Scientist: The target is phosphopantetheine adenylyltransferase from Lentilactobacillus: MTKALYAGSFDPITFGHIDVIKRASRIFDKVYVAISINTHKHALFTDEERAEFARQALNQLPNVDVVVSEELTVQLAHSLGATVLVRGVRGGSDLDSEMSIAGLNEKLADDIQTIFIPTAANYRDLSSSMIKEIAKFHGDVSKFVPGPVAQALNDKYQQ

The starting minibinder is: MEEITKNEFKRYFDLVLDEQPRFEYEGNVTRVHYEDDDGDSITIALEEEPDGRLRFFLEIRRR

The predicted pose of the binder on its target:
Amino acid sequence: MTKALYAGSFDPITFGHIDVIKRASRIFDKVYVAISINTHKHALFTDEERAEFARQALNQLPNVDVVVSEELTVQLAHSLGATVLVRGVRGGSDLDSEMSIAGLNEKLADDIQTIFIPTAANYRDLSSSMIKEIAKFHGDVSKFVPGPVAQALNDKYQQ
Amino acid sequence: MEEITKNEFKRYFDLVLDEQPRFEYEGNVTRVHYEDDDGDSITIALEEEPDGRLRFFLEIRRR
Repeated sequence: MTKALYAGSFDPITFGHIDVIKRASRIFDKVYVAISINTHKHALFTDEERAEFARQALNQLPNVDVVVSEELTVQLAHSLGATVLVRGVRGGSDLDSEMSIAGLNEKLADDIQTIFIPTAANYRDLSSSMIKEIAKFHGDVSKFVPGPVAQALNDKYQQ
Repeated sequence: MEEITKNEFKRYFDLVLDEQPRFEYEGNVTRVHYEDDDGDSITIALEEEPDGRLRFFLEIRRR
């Protein structure tokens, strides 16, 4: 039984994230999606909100669990018995950066492997930061995030 | 740069996963640069000693 961990802020979760998680769920017996509690000083959504968005988006995948954690990524992987970290990769320069991240993780915990799942072409330029920027300027984000997330983003910026 | 523990380095490195980091390699030192949401410049570094030991560093430039 091989378990994988996909950790991040998910502030908020995007269709790019969901695509990678769905594909990982077809490869591994179990996939943990870890919502980090202490990410940025000014996270847009609370950890509870971010976890709920993820649970709603992923509830149809029986081997995917969303966890909320203050543990460091490699410590959490050990706690869950996950031996694989999953990352999405969007392109060549992104791959170089991700290989550097994986190399540092290996120096920090040599019993955990990183694998890369190529991001679908239509999500290559998608990030949570970009989506927050679009929403801040009242752009339509519905093509990039689930409906509940899109509504929550609109609510944050309708001031 | 201030020397920090491995666990402190891991904490900052986990934050990099959601940023657009810039990696800089210089000899036996790897630096990772990013900017937080307050505009502060964060640099963390890993130095490999000749005997294989790792040392970890942090620099924060406010604003």

Colleague: Nothing here is measured; both the structures and the effects on binding are computer predictions.

Scientist: What verdict would you give the binder mutation T30V?

Colleague: Unfavourable; predicted binding goes down. T30, on the binder's second strand, has no steady contact with the target, yet with valine there the model cannot place the binder confidently. The swap only replaces a hydroxyl with a methyl, and the contacts don't explain why that matters.

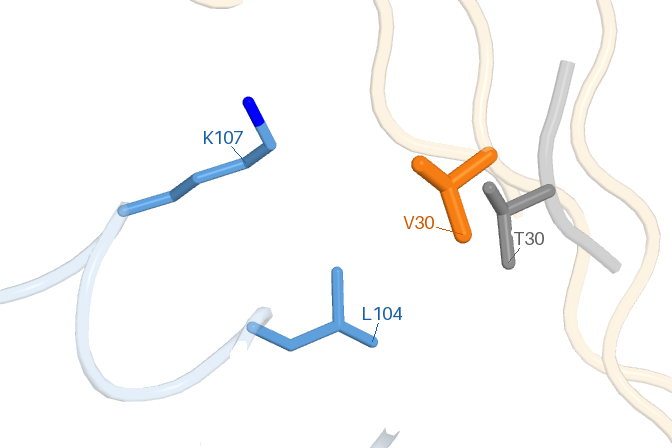
T30V near target L104 and K107, with the old side chain gray, the new one orange and target residues blue. In every panel, a dashed line is a polar contact in that particular model; some don't hold up in repeat predictions, and the text doesn't count them.

Scientist: Tell me whether D14F affects how the binder binds the target.

Colleague: It seems to: predicted binding weakens. D14, in the binder's helix, rests against target T73 and hydrogen bonds to both its backbone and side chain. A phenyl ring can make neither bond, which probably explains why this variant has no reliable docked position. The starting design remains the incumbent, our best so far.

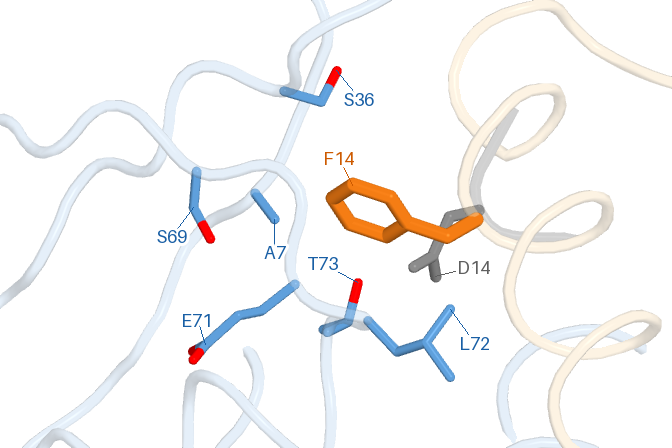
D14F with target A7, S36, S69 and E71 to T73.

Scientist: Is the K10A variant worth pursuing?

Colleague: Yes, it is predicted to bind better and becomes the incumbent. The helix lysine lies against target L72, V74 and L108. Alanine keeps only L72, while binder D36 picks up target H40. Despite touching less, a methyl may suit this greasy patch better than a long, charged side chain.

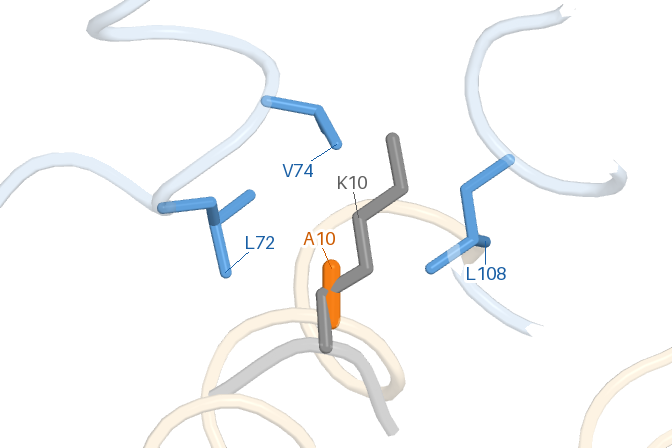
K10A with target L72, V74 and L108.

Scientist: In the model, does L54V+F56I tighten or loosen the complex?

Colleague: It loosens the modelled complex. Both sit on the binder's fourth strand. Valine keeps the leucine's contact with target K107 and adds L108, but isoleucine only grazes L108, where the phenylalanine packs. Binder D14 also loses a hydrogen bond to target T73. That loss may contribute, though neither mutation can be blamed alone.

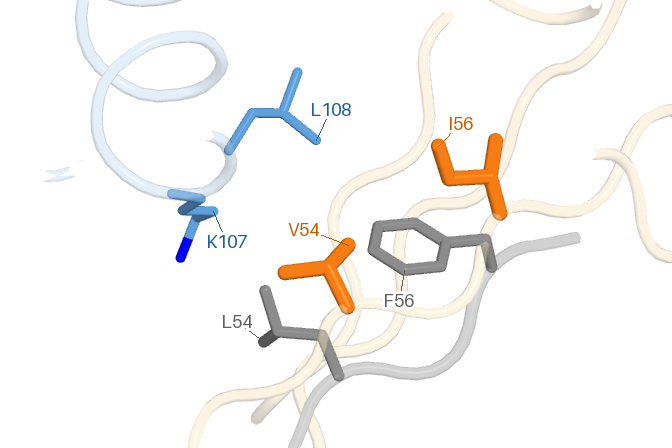
L54V+F56I with target K107 and L108.

Scientist: How would you judge L15S?

Colleague: Neutral; predicted binding is about flat, so the incumbent stays. The helix leucine lies against N38 and H40 in a target loop. Serine touches target K41 instead, and binder D36 leaves target H40. Leucine's particular contacts appear dispensable.

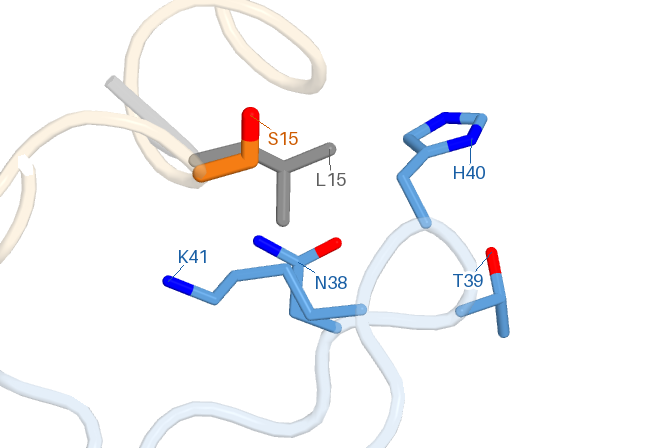
L15S with target N38 to K41.

Scientist: Does Y25H+L54N affect binding?

Colleague: It seems to: predicted binding improves, and both mutations join the incumbent. On the first strand, histidine preserves the tyrosine's hydrogen bond to target S100 with a smaller ring. Asparagine at 54 only brushes target K107, which leucine leans on. Binder A10 gains target L108 as binder F56 loses it. These trades don't clearly explain the gain, and the credit belongs to the pair.

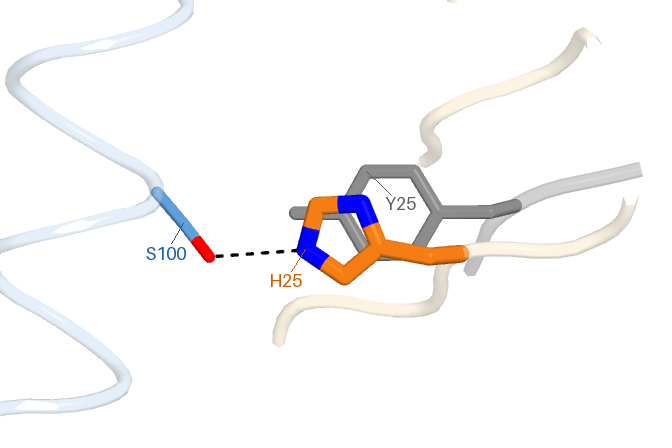
The Y25H mutation with target S100.

Scientist: Is F23P worth pursuing for binding?

Colleague: No, it is expected to bind worse. F23, on the first strand, covers S97, S100, I101 and L104 along a target helix. Proline reaches only the serines. A new salt bridge from binder E19 to target K41 doesn't compensate. Uncovering the two hydrophobic residues probably costs, and proline also lacks the backbone NH that strands use for pairing.

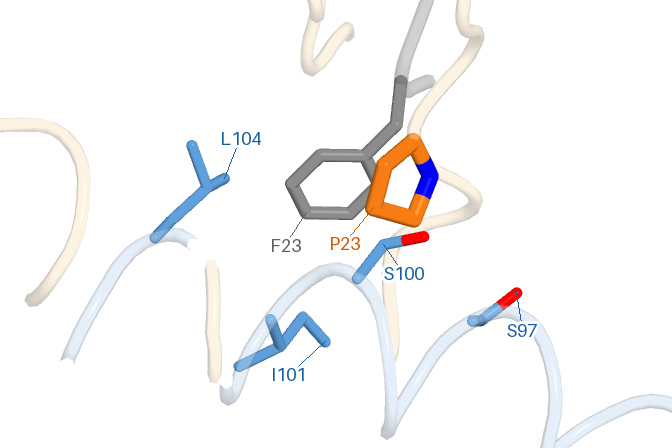
F23P with target S97, S100, I101 and L104.

Scientist: Does L15M tighten or loosen the modelled complex?

Colleague: It tightens it in the prediction, giving a new incumbent. Leucine by now touches target N38 and T39, whereas methionine lies against H40. Its flexible, unbranched chain may settle more easily along this loop, though the change in contacts is thin evidence.

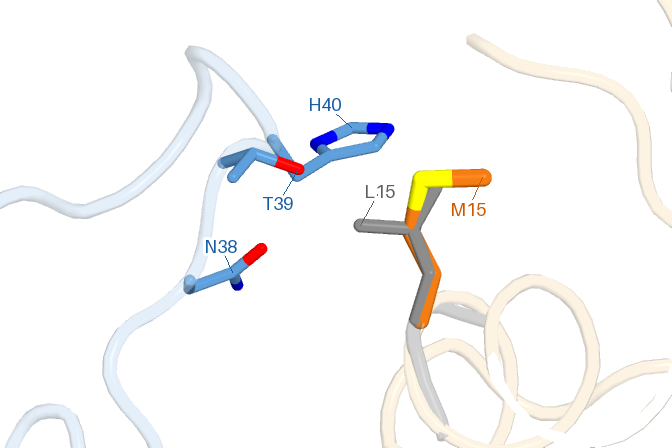
L15M with target N38, T39 and H40.

Scientist: What is your verdict on V32F?

Colleague: Strongly unfavourable; predicted binding drops a long way. This second-strand valine just skims target L104. Phenylalanine presses on target S100 and L104, but the binder shifts. Its H25 loses the hydrogen bond to S100, its F23 leaves target S97, and its T30 gives up a contact it now has with L104. The ring seems too large for the space.

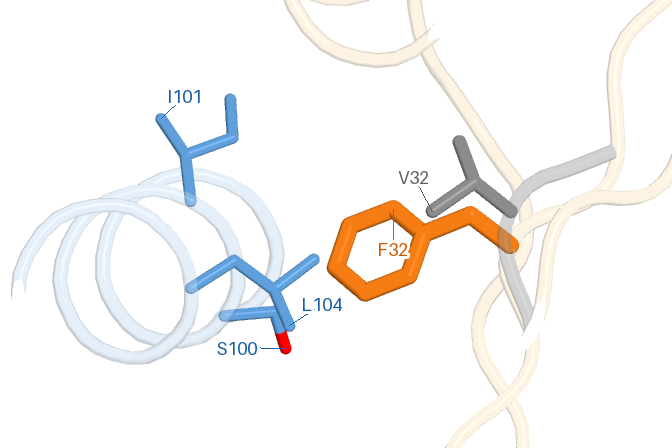
V32F with target S100, I101 and L104.

Scientist: Tell me whether D14N+Q20N changes binding.

Colleague: Apparently so: predicted binding weakens. Asparagine at 14 loses both hydrogen bonds to target T73 and touches target S36 instead. In the loop after the binder's helix, position 20 goes from glancing contact with target R90 to nothing steady. The binder shifts, and its K6 lets go of target L108. I suspect the lost T73 bonds, but the mutations aren't separated.

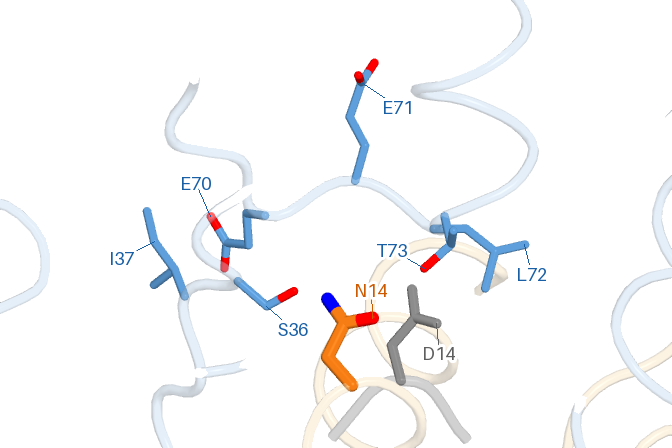
The D14N mutation with target S36, I37 and E70 to T73.

Scientist: Is the L17V variant worth taking further?

Colleague: Yes, it is predicted to bind far better and takes over as incumbent. Both side chains touch target I101 from the binder's helix, so the visible changes lie elsewhere. Binder R11 gains a hydrogen bond to the backbone of target E70, and binder D18 trades its hydrogen bond with target S9 for a salt bridge with R87. The shorter valine may let the helix seat so that these form.

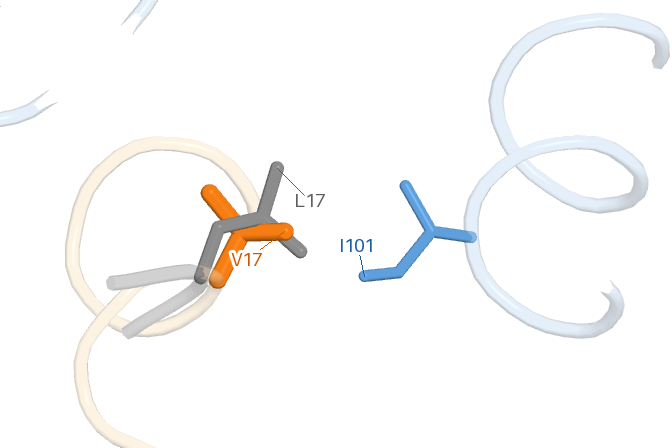
L17V with target I101.

Scientist: In the model, does D18Y+E19T tighten or loosen the complex?

Colleague: It loosens the predicted complex. Both lie in the loop after the helix. Tyrosine packs against target A7, G8 and S36 and hydrogen bonds to the A7 backbone, but the salt bridge to target R87 is gone. Position 19 moves from skimming target T39 to touching K41, and binder R11 loses its bond to target E70. The lost polar links plausibly outweigh the packing, though the pair can't be untangled.

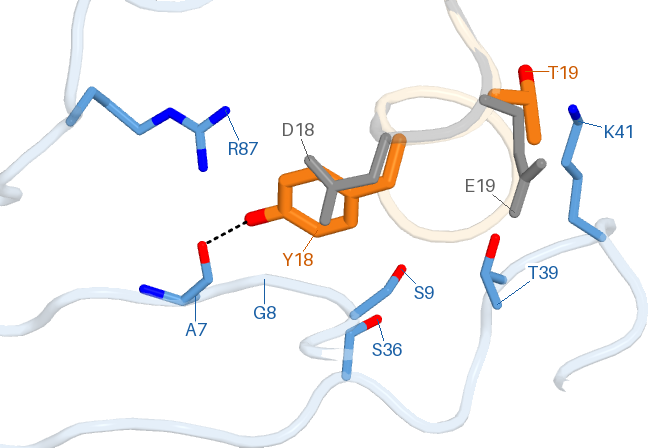
D18Y+E19T with target A7 to S9, S36, T39, K41 and R87.

Scientist: What verdict would you give D14Q?

Colleague: Unfavourable; computed binding falls. Glutamine keeps both kinds of hydrogen bond to target T73, adds one to the E71 backbone and touches L72. However, binder N7 leaves target L72, and binder R11 loses target E70. Bonding to T73 alone seems insufficient; aspartate's short reach together with its charge may be what fits here.

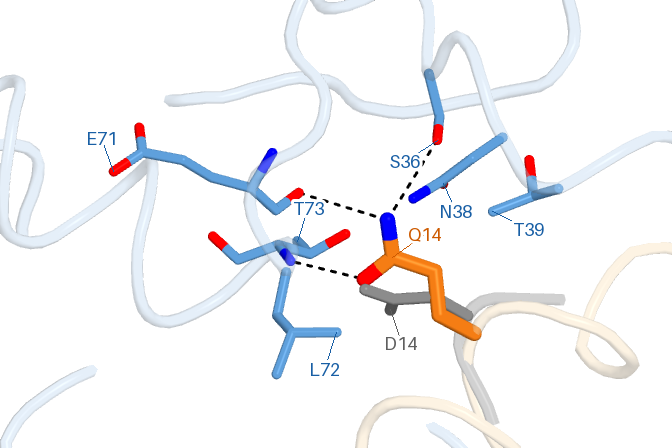
D14Q with target S36, N38, T39 and E71 to T73.

Scientist: Does M15Q make a difference to binding?

Colleague: It seems to: modelled binding weakens. In the current incumbent, methionine only brushes target N38 and T39. Glutamine packs against target N38 and H40 and hydrogen bonds to N38 through its own backbone, yet binder R11 again loses target E70. Since serine is tolerated in the earlier variant, polarity alone is an unlikely cause; the lost R11 bond may matter more.

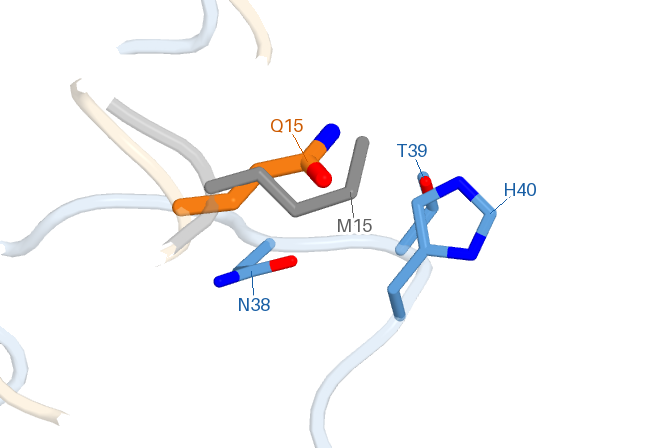
M15Q with target N38, T39 and H40.

Scientist: Is D18S worth pursuing?

Colleague: No, it is predicted to bind worse. Serine hydrogen bonds to target S9 but has no charge to pair with target R87, and binder R11's bond to target E70 disappears too. With position 18 changed alone, this strengthens the case for an acid facing that arginine.

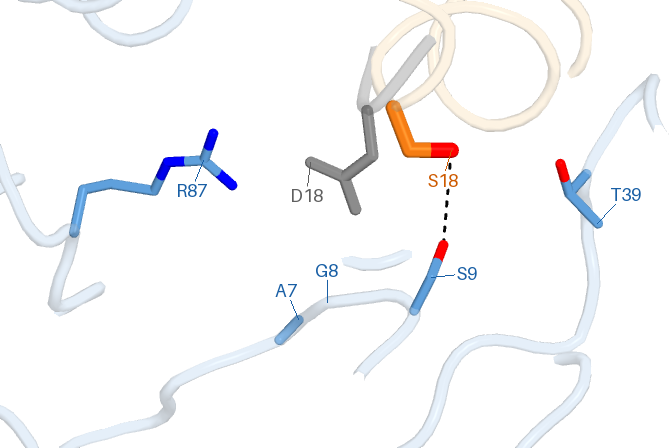
D18S with target A7 to S9, T39 and R87.

Scientist: Does F13V tighten or loosen the complex?

Colleague: It loosens it, according to the model. From the binder's helix, F13 covers target I101 and L104. Valine touches L104 and L108 but no longer I101. Binder F23 also loses target L104, and binder D18 loses its salt bridge. The large ring probably fills this hydrophobic surface in a way that steadies its neighbours.

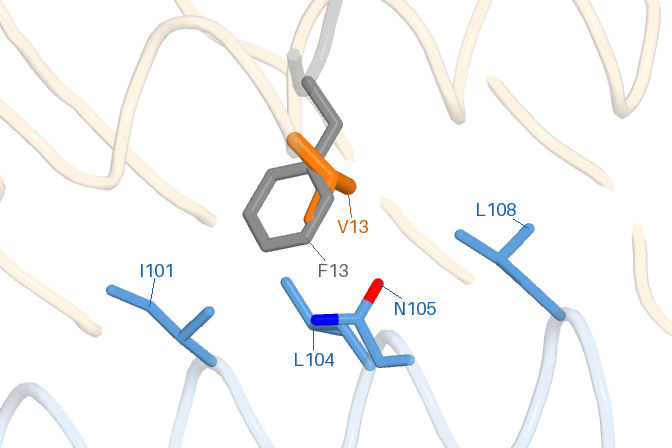
F13V with target I101, L104, N105 and L108.

Scientist: How would you judge L46Y?

Colleague: Very unfavourable; predicted binding goes down sharply. On the third strand, leucine and tyrosine both touch target L104 and K107. With tyrosine, binder F23 loses target S97 and binder T30 loses L104, as happens with V32F. The bulkier ring may prop the sheet away from the target helix, though the contacts only partly explain so large a drop.

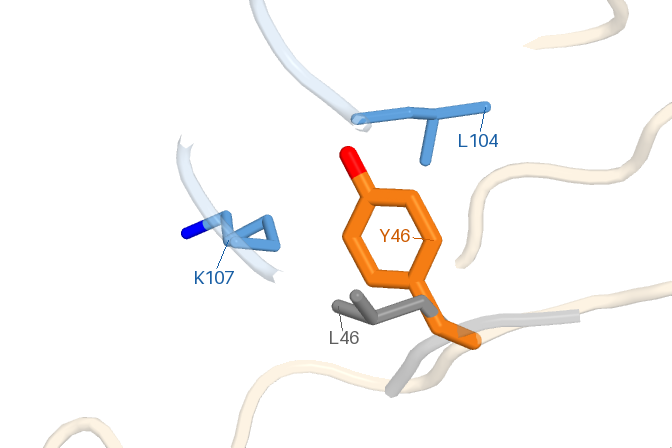
L46Y with target L104 and K107.

Scientist: Which design comes out best overall?

Colleague: The incumbent carrying K10A+L15M+L17V+Y25H+L54N. It has a confidently modelled interface and is predicted to bind far better than the start: MEEITKNEFARYFDMVVDEQPRFEHEGNVTRVHYEDDDGDSITIALEEEPDGRNRFFLEIRRR

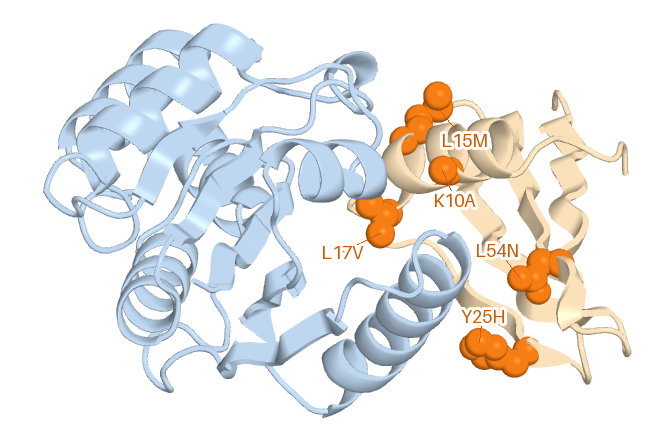
The final complex, with the target pale blue, the binder pale orange and side chains that differ from the start as orange spheres.

Scientist: So what does this target want from a binder?

Colleague: The predictions favour well-fitted hydrophobic cover for target I101, L104 and L108. The binder supplies phenylalanines at 13 and 23, supported by F9 and L46, with a compact valine at 17 against I101 and a small alanine at 10 against target L72 and L108.

Around that, they favour precisely placed polar groups. Binder D14 bonds to target T73, D18 pairs with target R87, and R11 reaches target N38 and the E70 backbone. Binder H25 bonds to target S100, E48 pairs with target K107, and K6 bonds to the target's L108 backbone, though the roles of R11, E48 and K6 are not tested directly. Methionine is the preferred option tried at binder position 15.

The predictions argue against aromatic bulk at binder positions 32 and 46, shrinking F13 or F23, replacing D14 or D18, and valine at 30. Extra contacts at a mutated position often accompany weaker predicted binding when established ones elsewhere are lost, so judge each mutation across the whole interface.